Editing a minibinder against dephospho-CoA kinase

The target is dephospho-CoA kinase from Halobacteriovorax sp.

Target sequence: MRTLKNKYISKTKEQRLYEQDIPTIGLTGGIATGKTSVSKYLEEKGLAVICADKLVKSIYAQPATIEFINQDYPSAIKNNEIDFKKLREIFFSDKEIQKKIEHYIYAKMPNAYLDAVSKFHDPGILIYDVPLLFEKGLDQKVDLSILVYASPEIQVKRLMNRDGISKELALNIISKQISIDEKKEKSDFIVDNSQTLENSFSQIDQLLELLLEN

Starting binder, the initial reference: ERRRLSRAFRQLFRRLRGSPRAEEAYELLVRLRDAGPEERAALRAELLEVFFEAADRGGRRFKRAVLAFLFFLFGDDDSSSVFFFLWSLADDD

Folding the sequences together gives this model.
Amino acid sequence: MRTLKNKYISKTKEQRLYEQDIPTIGLTGGIATGKTSVSKYLEEKGLAVICADKLVKSIYAQPATIEFINQDYPSAIKNNEIDFKKLREIFFSDKEIQKKIEHYIYAKMPNAYLDAVSKFHDPGILIYDVPLLFEKGLDQKVDLSILVYASPEIQVKRLMNRDGISKELALNIISKQISIDEKKEKSDFIVDNSQTLENSFSQIDQLLELLLEN
Amino acid sequence: ERRRLSRAFRQLFRRLRGSPRAEEAYELLVRLRDAGPEERAALRAELLEVFFEAADRGGRRFKRAVLAFLFFLFGDDDSSSVFFFLWSLADDD
């Protein structure tokens, strides 16, 4: 079992996200920087990775969430599940309901996180894969941060190519997050994913040898 | 605004060209350009209907492009996390 070296443990239990005893690495990136591939690689190496997007999806699947949405928007429920085609219409048309659902999801995140942690057998570290690490101030609640980096020019090019959208739409999406270069200044460690995935995985391997001990 | 809207829509319009609702979508966007606050609210409902119907007929990339465009038209900083969630769901087709 690998643990985080003591020199990299920067938070007490009380300071750490959801008061975890286990040292926690925040893994983040920007739009189209390739964070998902890095996160997957870390999972394949046997590390305990908790994905914020998966936690949110799990909350939307809970019976309590379905009941919460059904109270105000029964048309968004089909076969005792959320009809996301209907829900997306609500999100774009009614900001008050959007805010209510967001507050509900946020309030459910601590338990979803703890449930996810409980599924690992005695992990020496946690990796929290969270796209909005800096935007939500979560960087202050983890022991160290790793940024999956690609330059702004590469972000735009990759996003346009991946989703078939104009440069204007790509720039609009990217502008809704803290810039990747600002994140680079704030992050403890950088994995540069501007080249091949093999190169990025080599950087990950070197970083794990630096950060972890047996 | 008009130039930003035209550039943003151009790529999506190429994808809409074969859609039965392409002309309706274009006309709604032209009306949106000149609309006041109350008319914009009514046009929002029509635009959401037209674009989501088109998205449902399209593949994953087109669905994501439609969401990106609707966020460009109607999104703000407070709705970013919800947009990214919906965008991730479209990726799971």

All structures and effects on binding described here are computed predictions, not measurements.

What happens with L to Y at position 48, in the binder's helix 3, and L to F at 70, in helix 4? Predicted affinity falls sharply, and the reference stays. Both leucines rest against target F92, and L48 also meets target S93. The variant cannot be placed reliably; perhaps the larger rings crowd this patch.

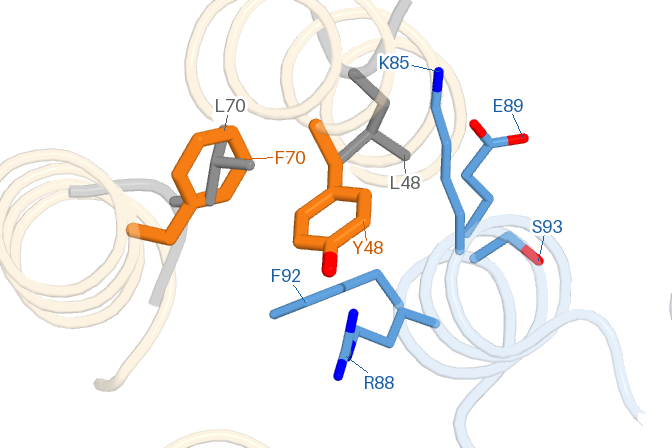
L to Y at 48 and L to F at 70 near target F92 and S93, with old side chains gray, new ones orange and target residues blue. Only one of the repeated predictions is pictured each time, with dashes for its possible hydrogen bonds; the text follows the consensus of the predictions, so the two can differ.

What about D to N at position 56, in helix 3, with L to T at 89, in helix 5? Predicted affinity rises, and this becomes the reference. N56 keeps the contact with target K85 but gives up a salt bridge to target R88. Where L89 lay against target K57 and F84, T89 hydrogen-bonds to that arginine, as does the backbone of binder L86. These bonds may outweigh the lost charge pair, though neither edit is tested alone.

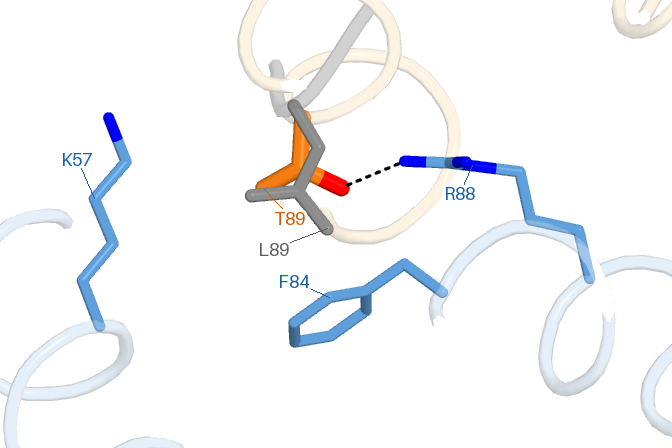
L to T at 89, with target K57, F84 and R88.

How does the binder fare with F to Q at position 52, A to Y at 90 and D to A at 93? The set is predicted to diminish binding greatly and is dropped. In the reference, F52 of helix 3 covers target R88, E89 and F92, while A90 grazes that arginine and D93 forms a salt bridge with it. No dependable complex emerges, possibly because all three edits disturb one site.

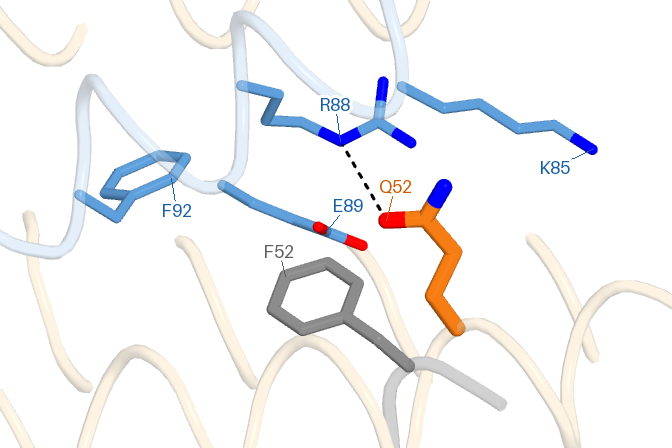
F to Q at 52, with target K85, R88, E89 and F92.

What follows from Q to D at position 11, R to A at 61 and F to H at 85? Predicted affinity drops steeply, so none is kept. Q11 in helix 1 hydrogen-bonds to the target backbone at S166, and R61 in helix 4 does so at N161 and R162. F85 in helix 5 nestles among target V56, K57, Y60 and F84. With three sites altered and the variant's position uncertain, this step cannot assign blame.

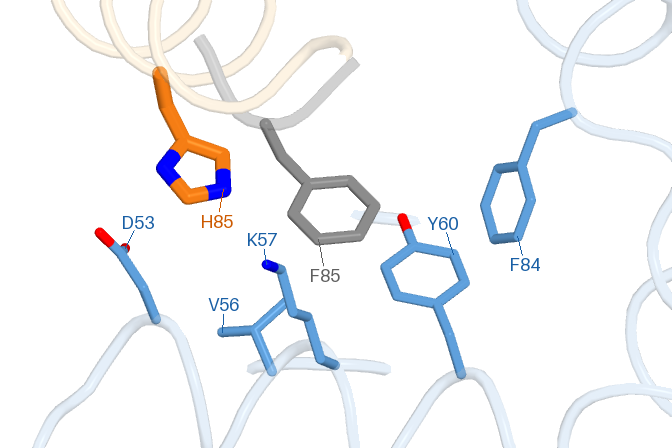
F to H at 85, overlaid on the earlier pose, with target D53, V56, K57, Y60 and F84.

What does F to L at position 83, in helix 5, do alone? Predicted affinity falls, and phenylalanine stays. Its ring contacts target F91 and F92, whereas leucine meets target I173 instead. Nearby, binder S81 trades a hydrogen bond to target E102 for one to K136. A ring probably suits the target's aromatic pair better than a shorter, branched chain.

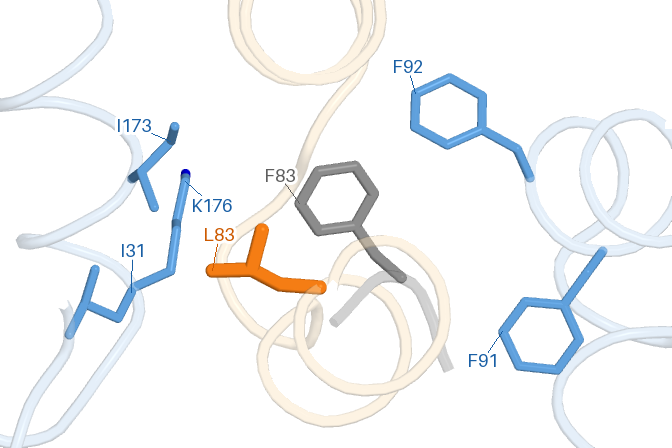
F to L at 83, with target F91, F92 and I173.

And A to F at position 8, in helix 1, with F to S at 85? A large fall in predicted affinity rules the pair out. A8 sits against target E168 and L169, where a ring may not fit, and serine removes most of the nonpolar surface at binder position 85. Without a trustworthy bound structure, either explanation remains possible.

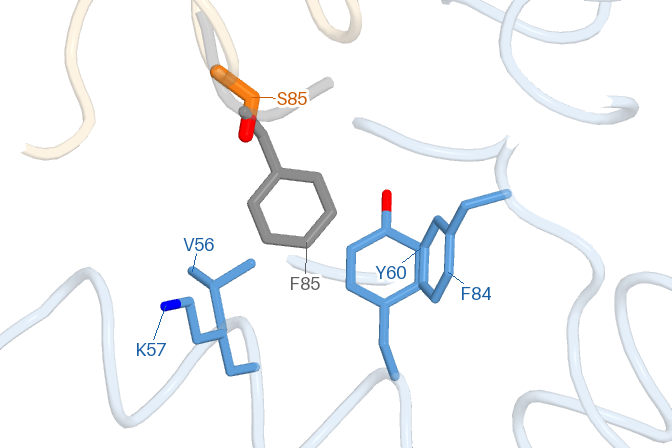
F to S at 85, overlaid on the earlier pose, with target V56, K57, Y60 and F84.

What if F to H at position 85 is the only edit? It is predicted to diminish binding severely, and the reference holds. The binder finds no clear placement, so this edit suffices for a loss like the one it shared earlier. The pocket of target V56, K57, Y60 and F84 seems to need a large hydrophobic group, and histidine, though aromatic, is smaller and more polar.

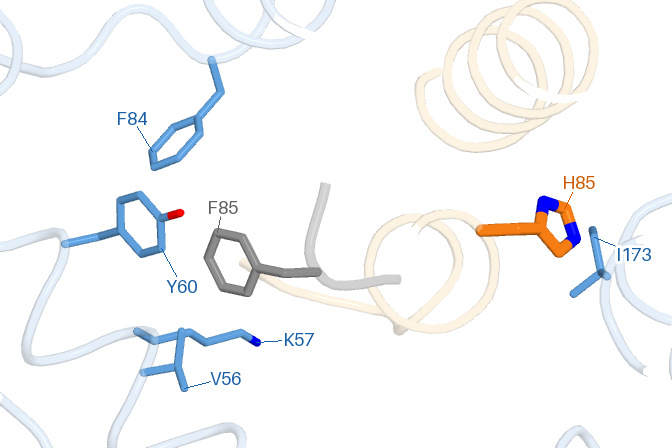
F to H at 85, overlaid on the earlier pose, with target V56, K57, Y60, F84 and I173.

How do three helix 4 edits fare, R to E at position 64, L to M at 70 and F to Y at 71? Predicted affinity plunges, and they are set aside. R64 forms a salt bridge with target D163, despite lying near target R162, while L70 and F71 touch target F92. Glutamate could repel the aspartate, but the variant's contacts are too uncertain to confirm that.

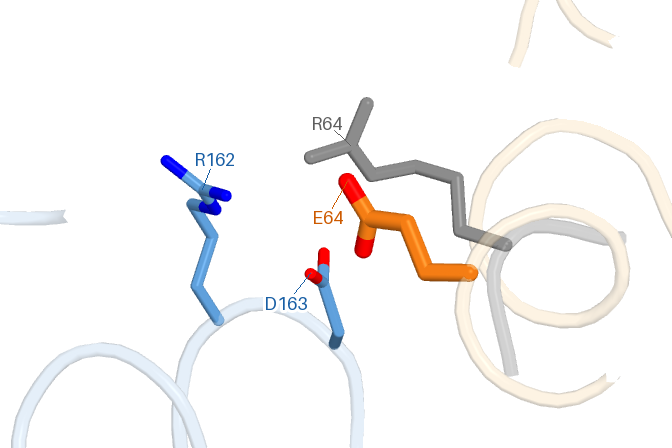
R to E at 64, overlaid on the earlier pose, with target R162 and D163.

What comes of L to Y at position 48 with V to T at 82, in helix 5? The pair is predicted to diminish binding and is not kept. Y48 retains target F92 but loses S93, and binder R44 and F71 lose their hold on F92. T82 keeps target F91 and hydrogen-bonds to E102, but lacks valine's contact with I101. Lost packing at either site may outweigh the new bond.

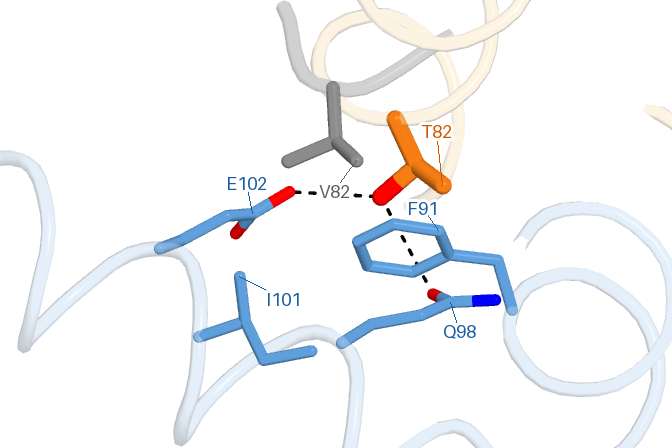
V to T at 82, with target F91, Q98, I101 and E102.

What about F to Y at position 71, G to A at loop position 75 and V to L at 82? Together they are predicted to boost binding, giving a new reference. Y71 still contacts target F92 and K176, A75 only brushes the latter, and L82 still contacts target F91, I101 and E102. Binder S80, S81 and L82 gain hydrogen bonds to target E102. Leucine may seat the start of helix 5 better, but the credit belongs to the set.

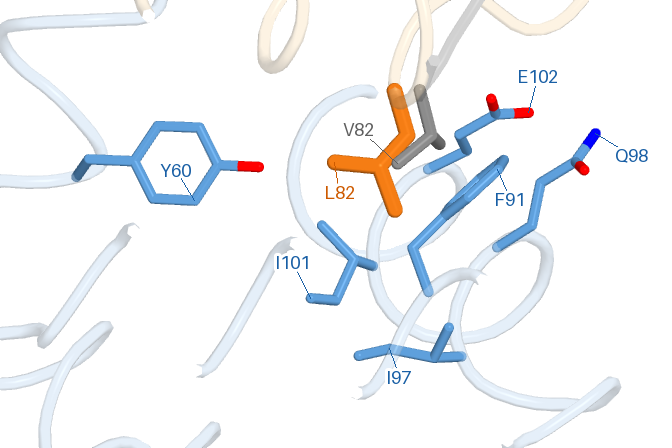
V to L at 82, with target F91, I97, Q98, I101 and E102.

How does helix 5 respond to F to E at position 84, F to V at 85 and L to Y at 86? Predicted affinity falls a long way, leaving the reference unchanged. Binder F84 lies against target I31, K176 and Q177, and L86 against target L87, R88 and F91. The variant has no settled binding mode. Adding charge and polarity while shrinking F85 plausibly spoils this hydrophobic stretch.

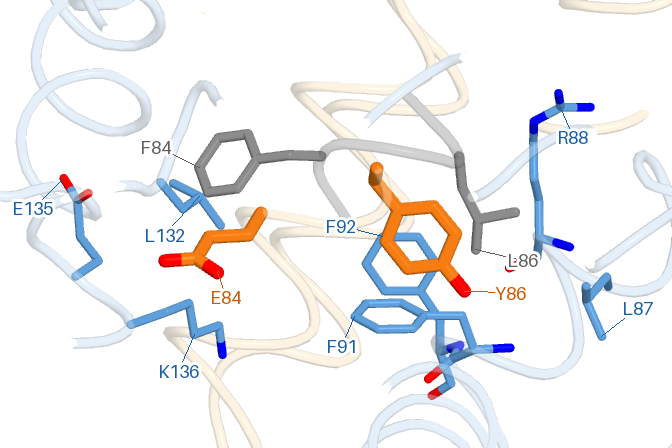
L to Y at 86 and F to E at 84, overlaid on the earlier pose, with target L87, R88, F91, L132 and K136.

What is the effect of S to F at position 81, near the start of helix 5? Predicted affinity falls sharply, so serine remains. S81 hydrogen-bonds to target E102 through both side chain and backbone. Phenylalanine instead leans on target L132 and K136, and binder S80 also loses its bond to E102. The new packing apparently cannot replace that polar network.

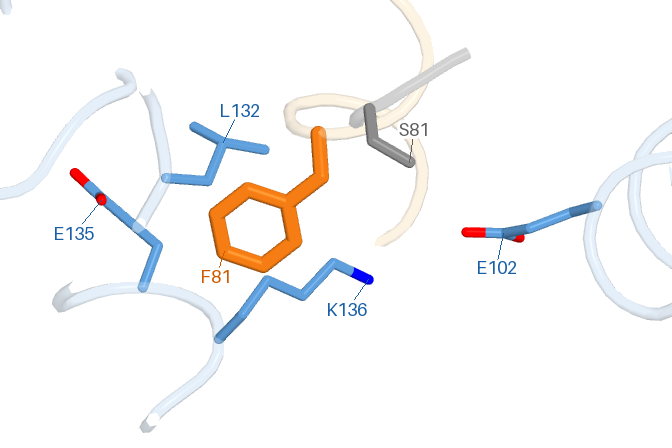
S to F at 81, with target E102, L132, E135 and K136.

Where do F to S at position 69, D to Y at 77 and D to L at 93 lead? They bring a steep fall in predicted affinity and are discarded. F69 of helix 4 touches target L169, while the loop aspartates D77 and D93 pair with target K176 and R88, respectively. The variant's arrangement is unresolved, but neutral replacements cannot form those salt bridges, which may contribute.

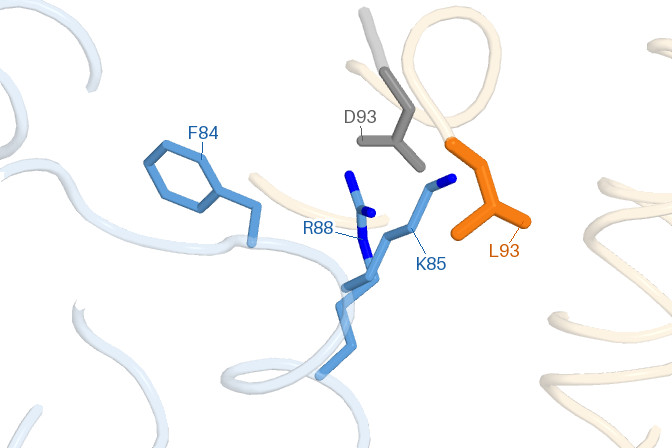
D to L at 93, with target F84, K85 and R88.

What happens with R to L at position 4, A to Y at 65 and F to M at 83? Binding is predicted to diminish greatly, and the reference stands. In helix 1, L4 touches target E168 as arginine did. In helix 4, Y65 presses on target G164, I165 and L169, a region alanine hardly reached, and binder R15 and R61 lose hydrogen bonds to the nearby target backbone. M83 keeps target F92 but loses F91. Crowding, the missing ring, or both could be responsible.

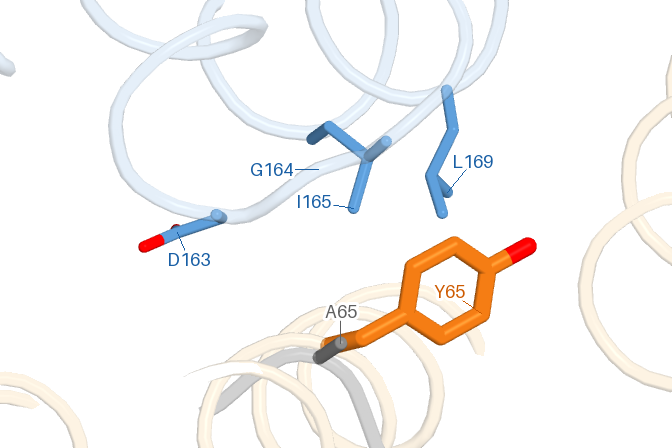
A to Y at 65, with target D163, G164, I165 and L169.

How about F to V at position 52 with F to E at 83? Predicted affinity drops heavily, and neither carries forward. Both original rings contact target F92, from helices 3 and 5. No reliable complex is available to inspect, but shrinking one and putting a charge in place of the other would likely leave this patch poorly covered.

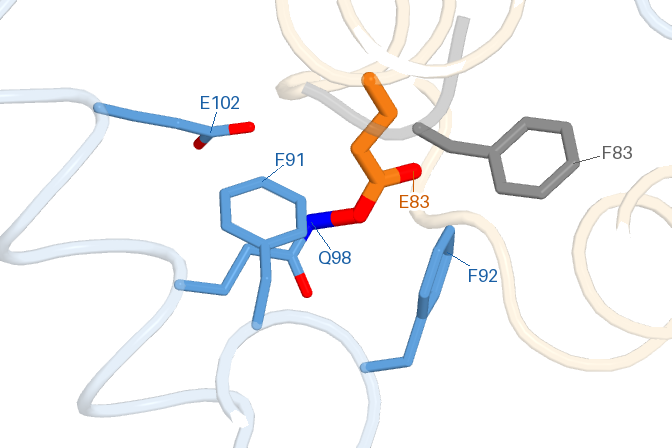
F to E at 83, with target F91, F92, Q98 and E102.

What does A to V at position 90, in helix 5, do? Predicted affinity rises, and the variant becomes the reference. Alanine scarcely reaches target R88, whereas valine packs against it. Binder Y71 and F83 also gain contact with target I173, and T89 with target F84. The added methyl groups may fill a gap beside the arginine and help the helix settle.

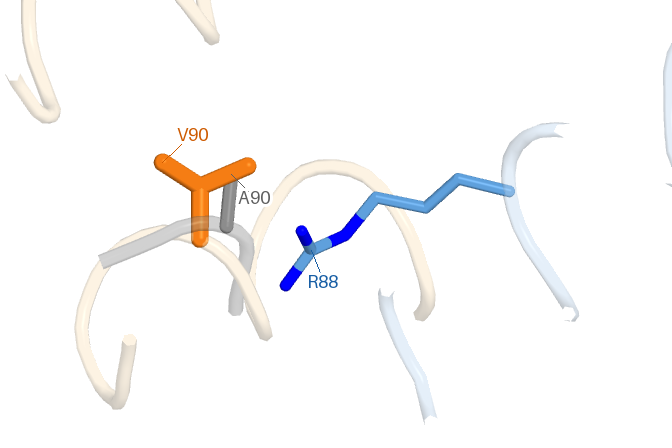
A to V at 90, with target R88.

This is the best design overall, with predicted affinity far above the start. It carries D to N at 56, F to Y at 71, G to A at 75, V to L at 82, L to T at 89 and A to V at 90.

Final sequence: ERRRLSRAFRQLFRRLRGSPRAEEAYELLVRLRDAGPEERAALRAELLEVFFEAANRGGRRFKRAVLAFLYFLFADDDSSSLFFFLWSTVDDD

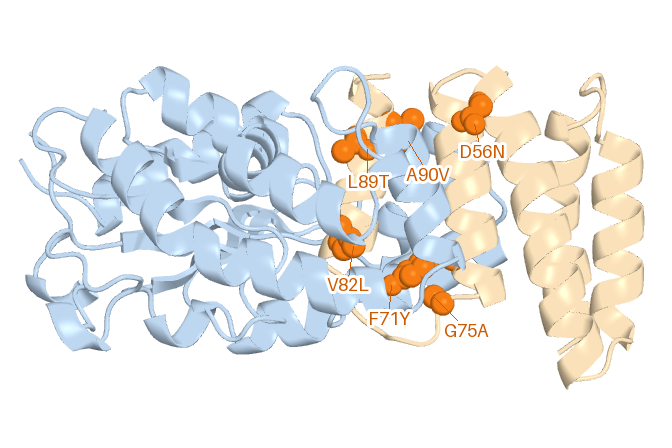
The final complex, with the target pale blue, the binder pale orange and side chains that differ from the start as orange spheres.

Against this target, the predictions favor a hydrophobic core edged by polar contacts. Single edits support phenylalanine at binder position 85 for the pocket around target Y60, phenylalanine at 83 beside target F91 and F92, serine at 81 for target E102, and valine at 90 against target R88. Grouped edits suggest, less directly, keeping binder L48, F52 and L70 around target F92, a ring at 71, leucine at 82, nonpolar side chains at 84 and 86, and a hydrogen-bonding residue at 89. They also point toward preserving the salt bridges from binder R64 and D93 to target D163 and R88. The predictions disfavor smaller or polar replacements for the rings at 83 and 85, and bulk that disrupts the hydrogen bonds at the start of helix 5.